User: The target is the small subunit of glycerol dehydratase reactivation factor from Halalkalicoccus.

Target sequence: MEYVSEPRASVASDGAVPHISIQYRGPKPTTVECIEYGIEEEGVPWRTRSVAEEPPSERTSTEIAYRAASDSGLKIGIGITPDGTHVIHHARLPPEEPIVRHYPATNSQARTIGTNAARLAKRMPLKPIE

Starting nanobody, numbered sequentially rather than by an antibody scheme: EVQLVESGGGVVQPGGSLRLSCAASGFLVSENSMYWYRQAAGIERELIASINSEGLTFYVDSVKGRFTISRDNSENTMYLQMNSLRAEDTGLYYCAKPQPGIPAESLLFGDNFYWGQGTLVTVSS

Co-folded model of the target and the binder:
Amino acid sequence: MEYVSEPRASVASDGAVPHISIQYRGPKPTTVECIEYGIEEEGVPWRTRSVAEEPPSERTSTEIAYRAASDSGLKIGIGITPDGTHVIHHARLPPEEPIVRHYPATNSQARTIGTNAARLAKRMPLKPIE
Amino acid sequence: EVQLVESGGGVVQPGGSLRLSCAASGFLVSENSMYWYRQAAGIERELIASINSEGLTFYVDSVKGRFTISRDNSENTMYLQMNSLRAEDTGLYYCAKPQPGIPAESLLFGDNFYWGQGTLVTVSS
């Protein structure tokens, strides 16, 4: 059974504006709102959607992130899987070379993932995920 | 010391072919990820192809199917075979290797890389 929820977006991403694409598989991760806050604080548009479940052995968070980046007008995607893996990727990079791969344990770490996706769009140095 | 020397650029007609070479010293091509970038006049350098230490290749969509990256480990040299060249392929072509410890986002434009001098490819329209 495929599940797709309504997309959620920043106010600034009302259709025509390029945005960072956040995609998650399975139940909505508790980290997603922290990530969205991190991107919003940097002033970059974002859009979040759930994606259909894939065969269990095939779609990694890296693969989800790369596809999200490919769909993004800013060429930046975040992929999240039920095991808690979070990935930031860019459409112009090799699929196996994501920018960030992390298992956030705190809201602060999840917020920094969002901050870094936005800083990547602005070509600013990324912050360590502490 | 790390050095990279590109060669093989030239003037070709649309639909033509060129083979670029990147002779490396100071490190082993077989043990490193290696990258080809190009820069057209007035725009930023762009990553176009890469090969990692395991031999896995990557190409951006604009060159996929037309360009082939390879290496000769015995000569410590990387190659870029460019077929079906188009006017839009005109530019300065660089081979590159990341400096140790740079962040992954540096790959987008080759920040803090070791660079060759570049070799010019001109495709006359």
């Amino acid at each position: 059974m495929e599940y797709v929820s309504e997309p959620r977006a920043s106010v600034a991403s009302d259709g025509a504006v390029p945005h960072i694409s956040i995609q998650y598989r399975g139940p909505k991760p508790t980290t997603v709102e922290c990530i969205e806050y991190g991107i919003e604080e940097e002033g970059v548009p974002w859009r979040t959607r759930s994606v259909a479940e894939e065969p269990p052995s095939e779609r990694t968070s890296t693969e989800i992130a790369y596809r999200a980046a490919s769909d993004s007008g800013l060429k930046i995607g975040i992929g999240i899987t039920p095991d808690g893996t979070h990935v930031i990727h860019h459409a112009r990079l090799p699929p196996e070379e994501p920018i960030v791969r992390h298992y956030p344990a705190t809201n602060s770490q999840a917020r920094t993932i969002g901050t870094n996706a936005a800083r990547l769009a602005k070509r600013m140095p990324l912050k360590p995920i502490e | 010391e790390v050095q990279l020397v590109e060669s093989g650029g030239g003037v070709v007609q649309p639909g033509g072919s060129l083979r670029l070479s990147c002779a490396a010293s100071g490190f082993l091509v077989s043990e490193n990820s290696m990258y080809w970038y190009r820069q057209a006049a007035g725009i930023e350098r762009e990553l176009i192809a890469s090969i990692n230490s395991e031999g896995l290749t990557f190409y951006v969509d604009s060159v996929k199917g037309r360009f082939t990256i390879s290496r000769d480990n015995s000569e410590n040299t990387m190659y870029l075979q460019m077929n079906s060249l188009r006017a839009e392929d005109t530019g300065l072509y660089y081979c590159a290797k990341p400096q140790p410890g740079i962040p992954a986002e540096s790959l987008l434009f080759g920040d803090n890389f070791y660079w060759g001098q570049g070799t010019l490819v001109t495709v006359s329209s």

Reply: All structures here, and all effects on binding, are computed rather than measured.

User: Binder P98 and D111, in CDR3, make no steady target contact. Would P98K+D111T hurt binding?

Reply: No, it is predicted to help greatly, and this variant becomes the parent. K98 forms a salt bridge with target E97, a plausible source of the gain, while T111 stays unengaged. Binder L108 and F109 also reach target L120.

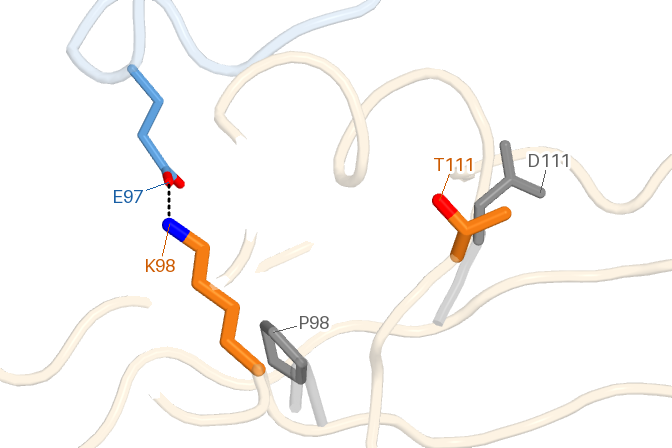
P98K+D111T beside target E97, with old side chains gray, new ones orange and target residues blue. These views use one predicted model apiece and draw its polar contacts as dashes; the text counts only contacts that most of the models share.

User: Binder N52 hydrogen-bonds to target E96, and binder L107 rests against target L93, P94 and E97. Could N52H+L107Y weaken the interaction?

Reply: Yes, severe weakening is predicted, so the parent stays. No reliable pose emerges. The larger rings may not fit, but neither can be singled out.

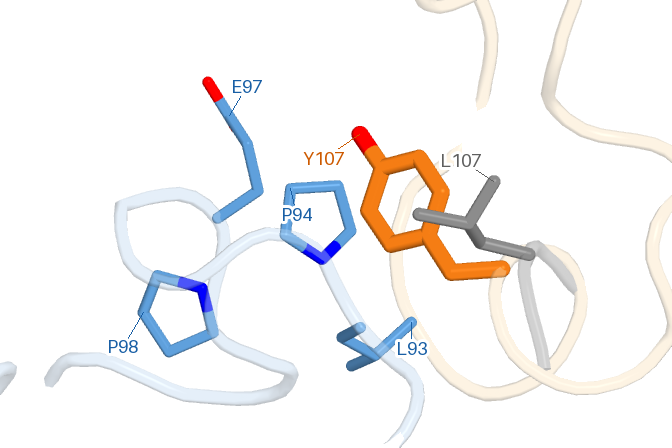
L107Y with target L93, P94, E97 and P98.

User: In CDR2, L56 grazes target E96 and F58 covers the target loop from R92 to P95. Should I expect L56I+F58Y to boost binding?

Reply: No, expect a steep decline. I56 still grazes E96, while Y58 loses R92. The added hydroxyl may shift the ring, though so small a contact change hardly explains the drop.

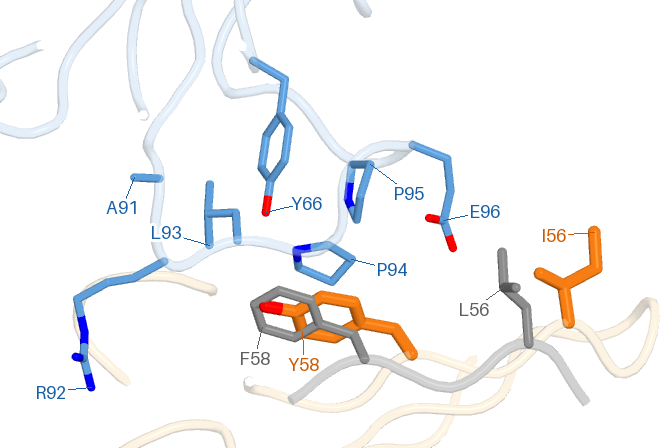
L56I+F58Y near target Y66 and A91 through E96.

User: Binder F58 lies on that loop, and L108 touches target H90, L93 and L120. Characterise the effect of F58E+L108A.

Reply: Unfavourable: predicted binding suffers greatly, and the pose is uncertain. Exchanging a ring for a charge while shortening a leucine probably removes too much hydrophobic surface.

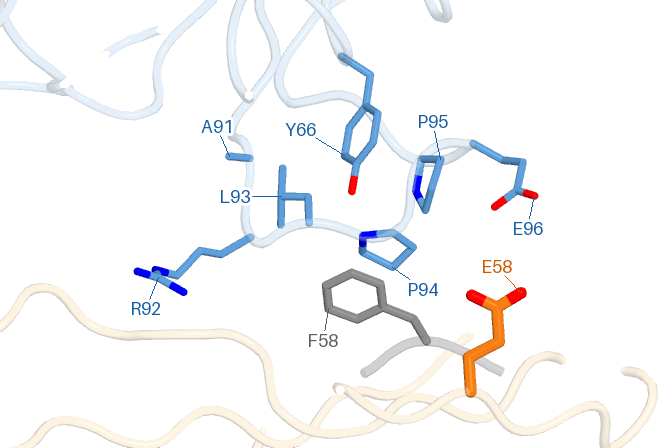
F58E near target Y66 and A91 through E96.

User: Binder Y35, in CDR1, hydrogen-bonds to target E97, and binder F109 meets target L120 and R123. Rate Y35N+F109I.

Reply: Very harmful, by prediction. The binder cannot be placed with confidence, perhaps because the smaller side chains fall short of their partners.

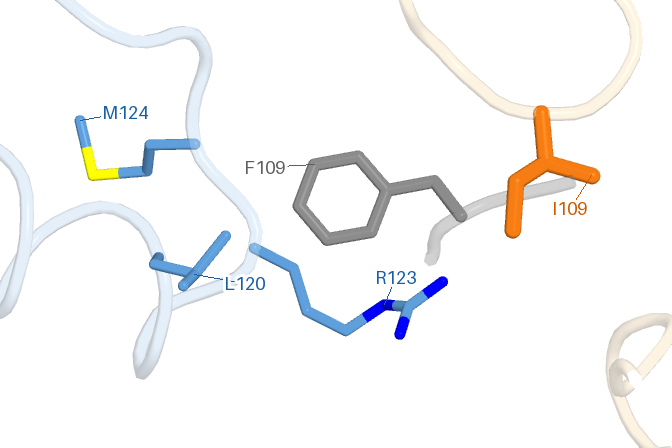
F109I, with the variant overlaid on the parent's pose, beside target L120, R123 and M124.

User: Binder S50 brushes target P94, which binder L107 contacts along with target L93 and E97. Would S50L+L107K hurt how the binder sticks?

Reply: Yes, it's predicted to hurt badly, leaving no dependable pose. Leucine may crowd P94, and lysine may bring a charge onto a largely nonpolar patch.

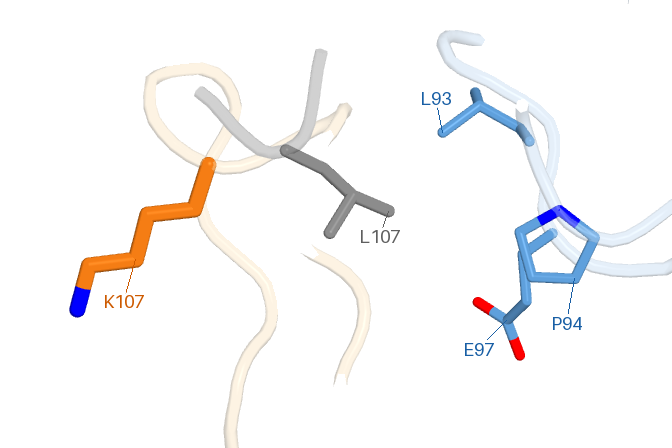
L107K with target L93, P94 and E97.

User: Neither G110 nor F113 in CDR3 consistently touches the target. Could G110N+F113L weaken the interaction?

Reply: Unlikely; it is predicted to strengthen it, and this becomes the parent. Neither new residue engages the target, but the backbone of binder L108 gains a hydrogen bond to target R123, while binder E105 loses one to target L126. The benefit may come indirectly, through CDR3's shape.

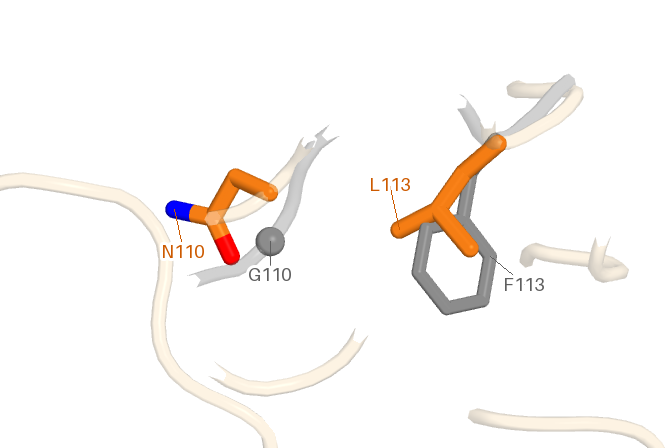
G110N+F113L, with no target residue close enough to draw.

User: Binder F58 spans target R92 to P95, and binder E105 leans on target I99 and L126. Should I expect F58Y+E105W to boost binding?

Reply: No, expect a large decline. W105 keeps both partners, but Y58 again loses R92, and binder L108 loses its backbone hydrogen bond. Two poor results cast suspicion on Y58, although neither tests it alone.

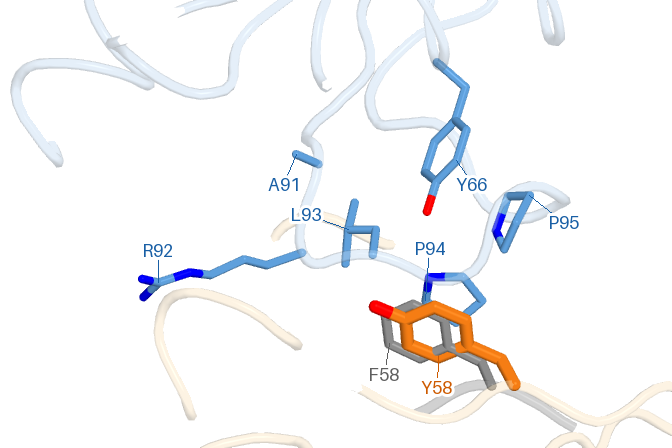
F58Y near target Y66 and A91 through P95.

User: Binder F58 has those same loop contacts, while binder I102 has no steady partner. Characterise the effect of F58W+I102A.

Reply: Favourable: predicted binding improves, and both substitutions pass into the parent. W58 keeps the whole stretch from target R92 to P95, and A102 remains unengaged. The broader ring plausibly covers the loop's prolines better, though A102 could contribute indirectly.

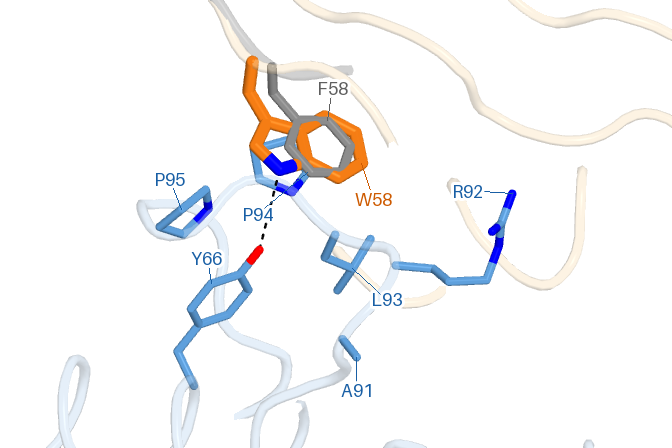
F58W near target Y66 and A91 through P95.

User: Binder Q99 and T111 have no lasting target contacts. Rate Q99A+T111D.

Reply: Neutral, by prediction, so the parent is unchanged. Neither replacement engages the target. Tolerating aspartate's return hints that K98 mattered more than T111 in the first trial.

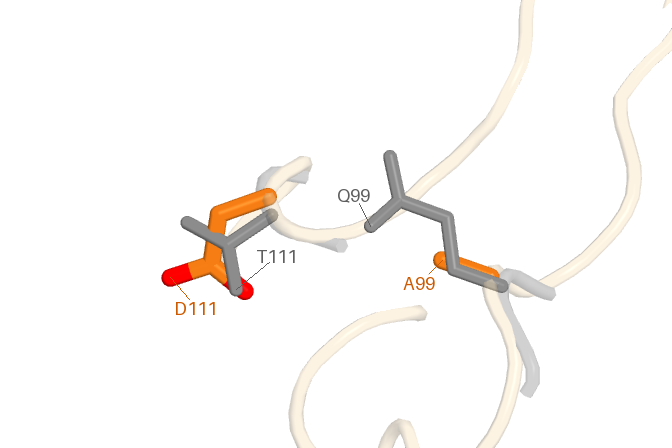
Q99A+T111D, with no target residue near enough to show.

User: Binder Y35 lies against target E97 and hydrogen-bonds to it, while binder E105 touches target L126. Would Y35A+E105A hurt binding?

Reply: Yes, it's predicted to hurt greatly. A35 loses E97, A105 only skims target I99, and framework E44 loses its salt bridge to target R123. Alanine is probably too short to stand in at one or both positions.

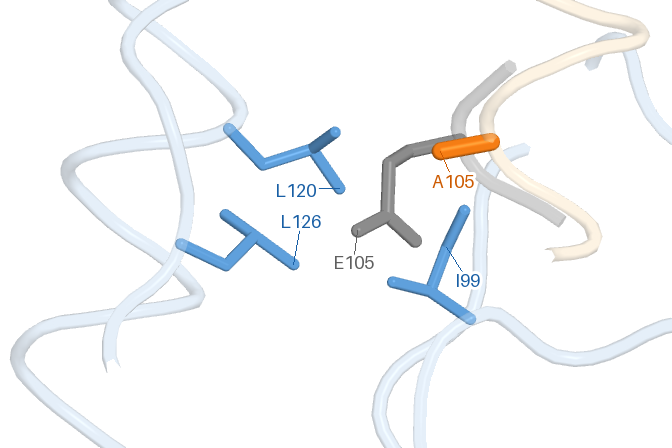
E105A with target I99, L120 and L126.

User: Binder W58 covers target R92 to P95, and binder E105 meets target L126. Could W58H+E105Y weaken the interaction?

Reply: Yes, weakening is predicted. Y105 adds target I99, but H58 holds only P94 and P95, and binder L108's backbone hydrogen bond disappears. The smaller, more polar ring may cover too little of the loop.

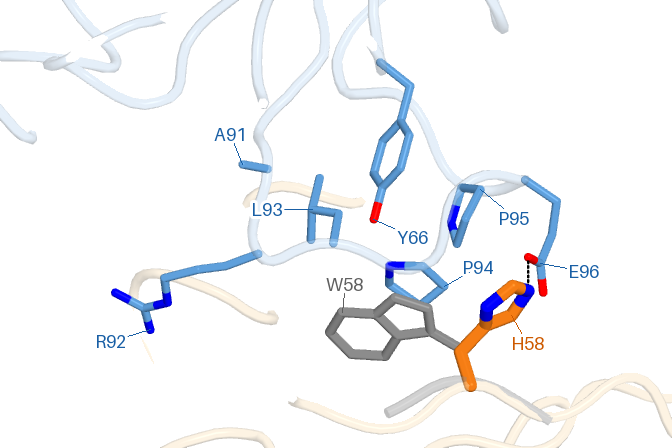
W58H near target Y66 and A91 through E96.

User: Binder L108 nestles against target H90, R92 and L93, and binder F109 against target L120, R123 and L126. Should I expect L108H+F109Q to boost binding?

Reply: No, expect a sharp decline. H108 contacts target H90, L93 and L120, but Q109 merely grazes target L120, R123 and M124. Polar side chains probably suit this leucine-rich surface poorly.

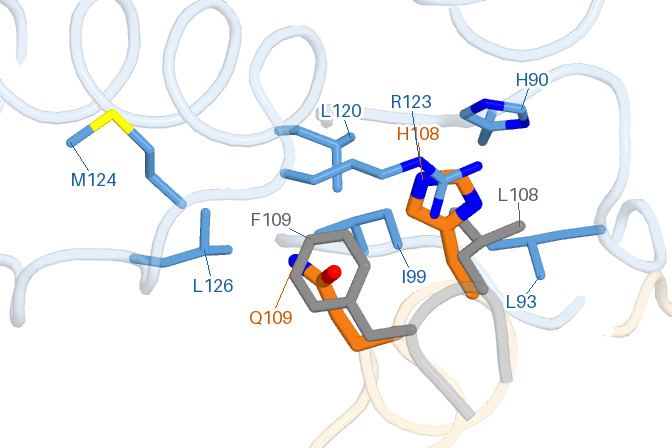
L108H+F109Q among target residues including H90, L93, L120, R123 and L126.

User: Binder L56 brushes target E96, and binder F109 sits on target L120, R123 and L126. Characterise the effect of L56Y+F109W.

Reply: Neutral: predicted binding is essentially unaltered, and the parent stays. Y56 settles against E96 and W109 adds target M124, but binder L108's backbone hydrogen bond is lost. The gains and the loss may cancel.

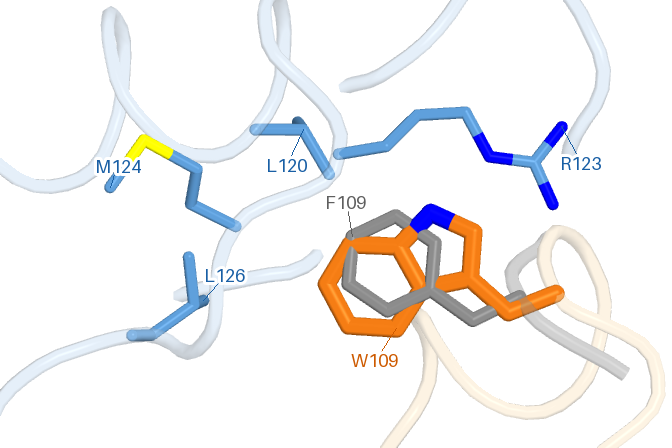
F109W with target L120, R123, M124 and L126.

User: With binder W58 still across target R92 to P95, and binder E105 on target L126, rate W58V+E105L.

Reply: Very harmful, the predictions suggest. L105 adds target I99, but V58 reaches only P95, and binder F109 loses target L120. Valine is probably too small to replace a broad ring.

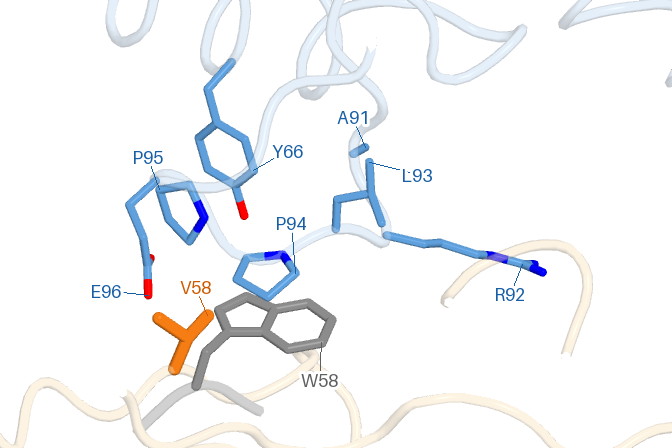
W58V near target Y66 and A91 through E96.

User: Binder N52 hydrogen-bonds to target E96, and binder E105 rests on target L126. Would N52D+E105D hurt binding?

Reply: Yes, it's predicted to hurt. D52 loses the bond, and D105 only skims target I99, L120 and L126. Aspartate lacks asparagine's donor group and may repel E96, while at 105 it may be too short.

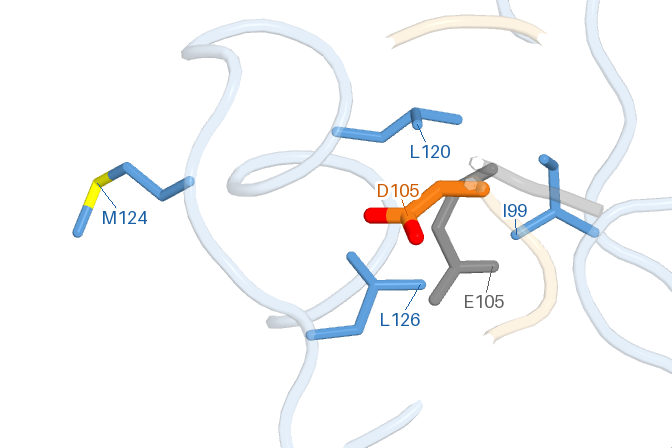
E105D with target I99, L120, M124 and L126.

User: Binder Y35 hydrogen-bonds to target E97, and binder W58 spans target R92 to P95. Could Y35K+W58M weaken the interaction?

Reply: Yes, it is expected to. K35 forms a salt bridge with E97, and binder S33 adds a hydrogen bond there, but M58 keeps only P94 and P95. The new polar contacts apparently cannot make up for the lost aromatic packing.

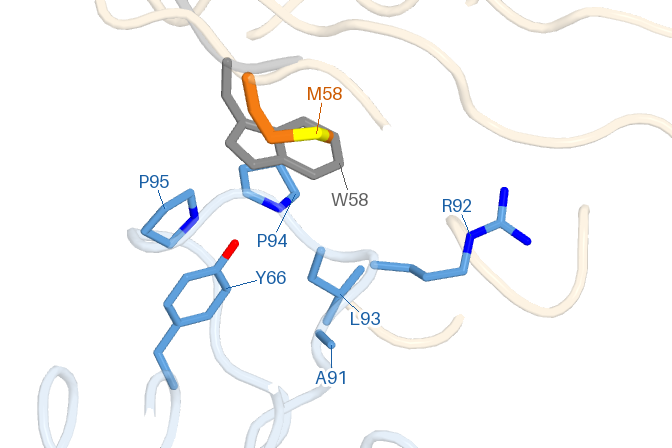
W58M near target Y66 and A91 through P95.

User: Which variant ranks highest?

Reply: The one carrying F58W+P98K+I102A+G110N+D111T+F113L, which is predicted to bind far better than the start and has a confidently modelled interface.

Its sequence: EVQLVESGGGVVQPGGSLRLSCAASGFLVSENSMYWYRQAAGIERELIASINSEGLTWYVDSVKGRFTISRDNSENTMYLQMNSLRAEDTGLYYCAKKQPGAPAESLLFNTNLYWGQGTLVTVSS

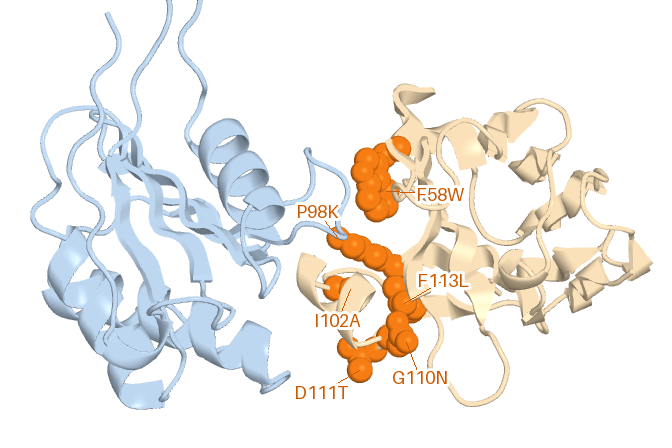
The final complex, with the target pale blue, the binder pale orange and side chains that differ from the start as orange spheres.

User: What does this target want from a binder?

Reply: The predictions favour a hydrophobic centre with matched polar partners around it. Binder position 58 does best with tryptophan or phenylalanine across target R92 to P95. In CDR3, A104 meets target I99, L107 and L108 gather around target L93, and an aromatic ring at 109 covers target L120, R123 and L126. Binder E105 also touches L126.

Around that centre, binder Y35 and K98 pair with target E97, and binder N52 with target E96, so hydrogen-bond donors and positive charge suit this acidic patch. Framework E44 and E46 form salt bridges with target R123 and R92, respectively.

The predictions disfavour tyrosine or smaller side chains at binder position 58, polar replacements at 107 to 109, an acid at 52, and giving up Y35 or E105. Because every trial pairs two substitutions, these preferences for single positions remain inferences.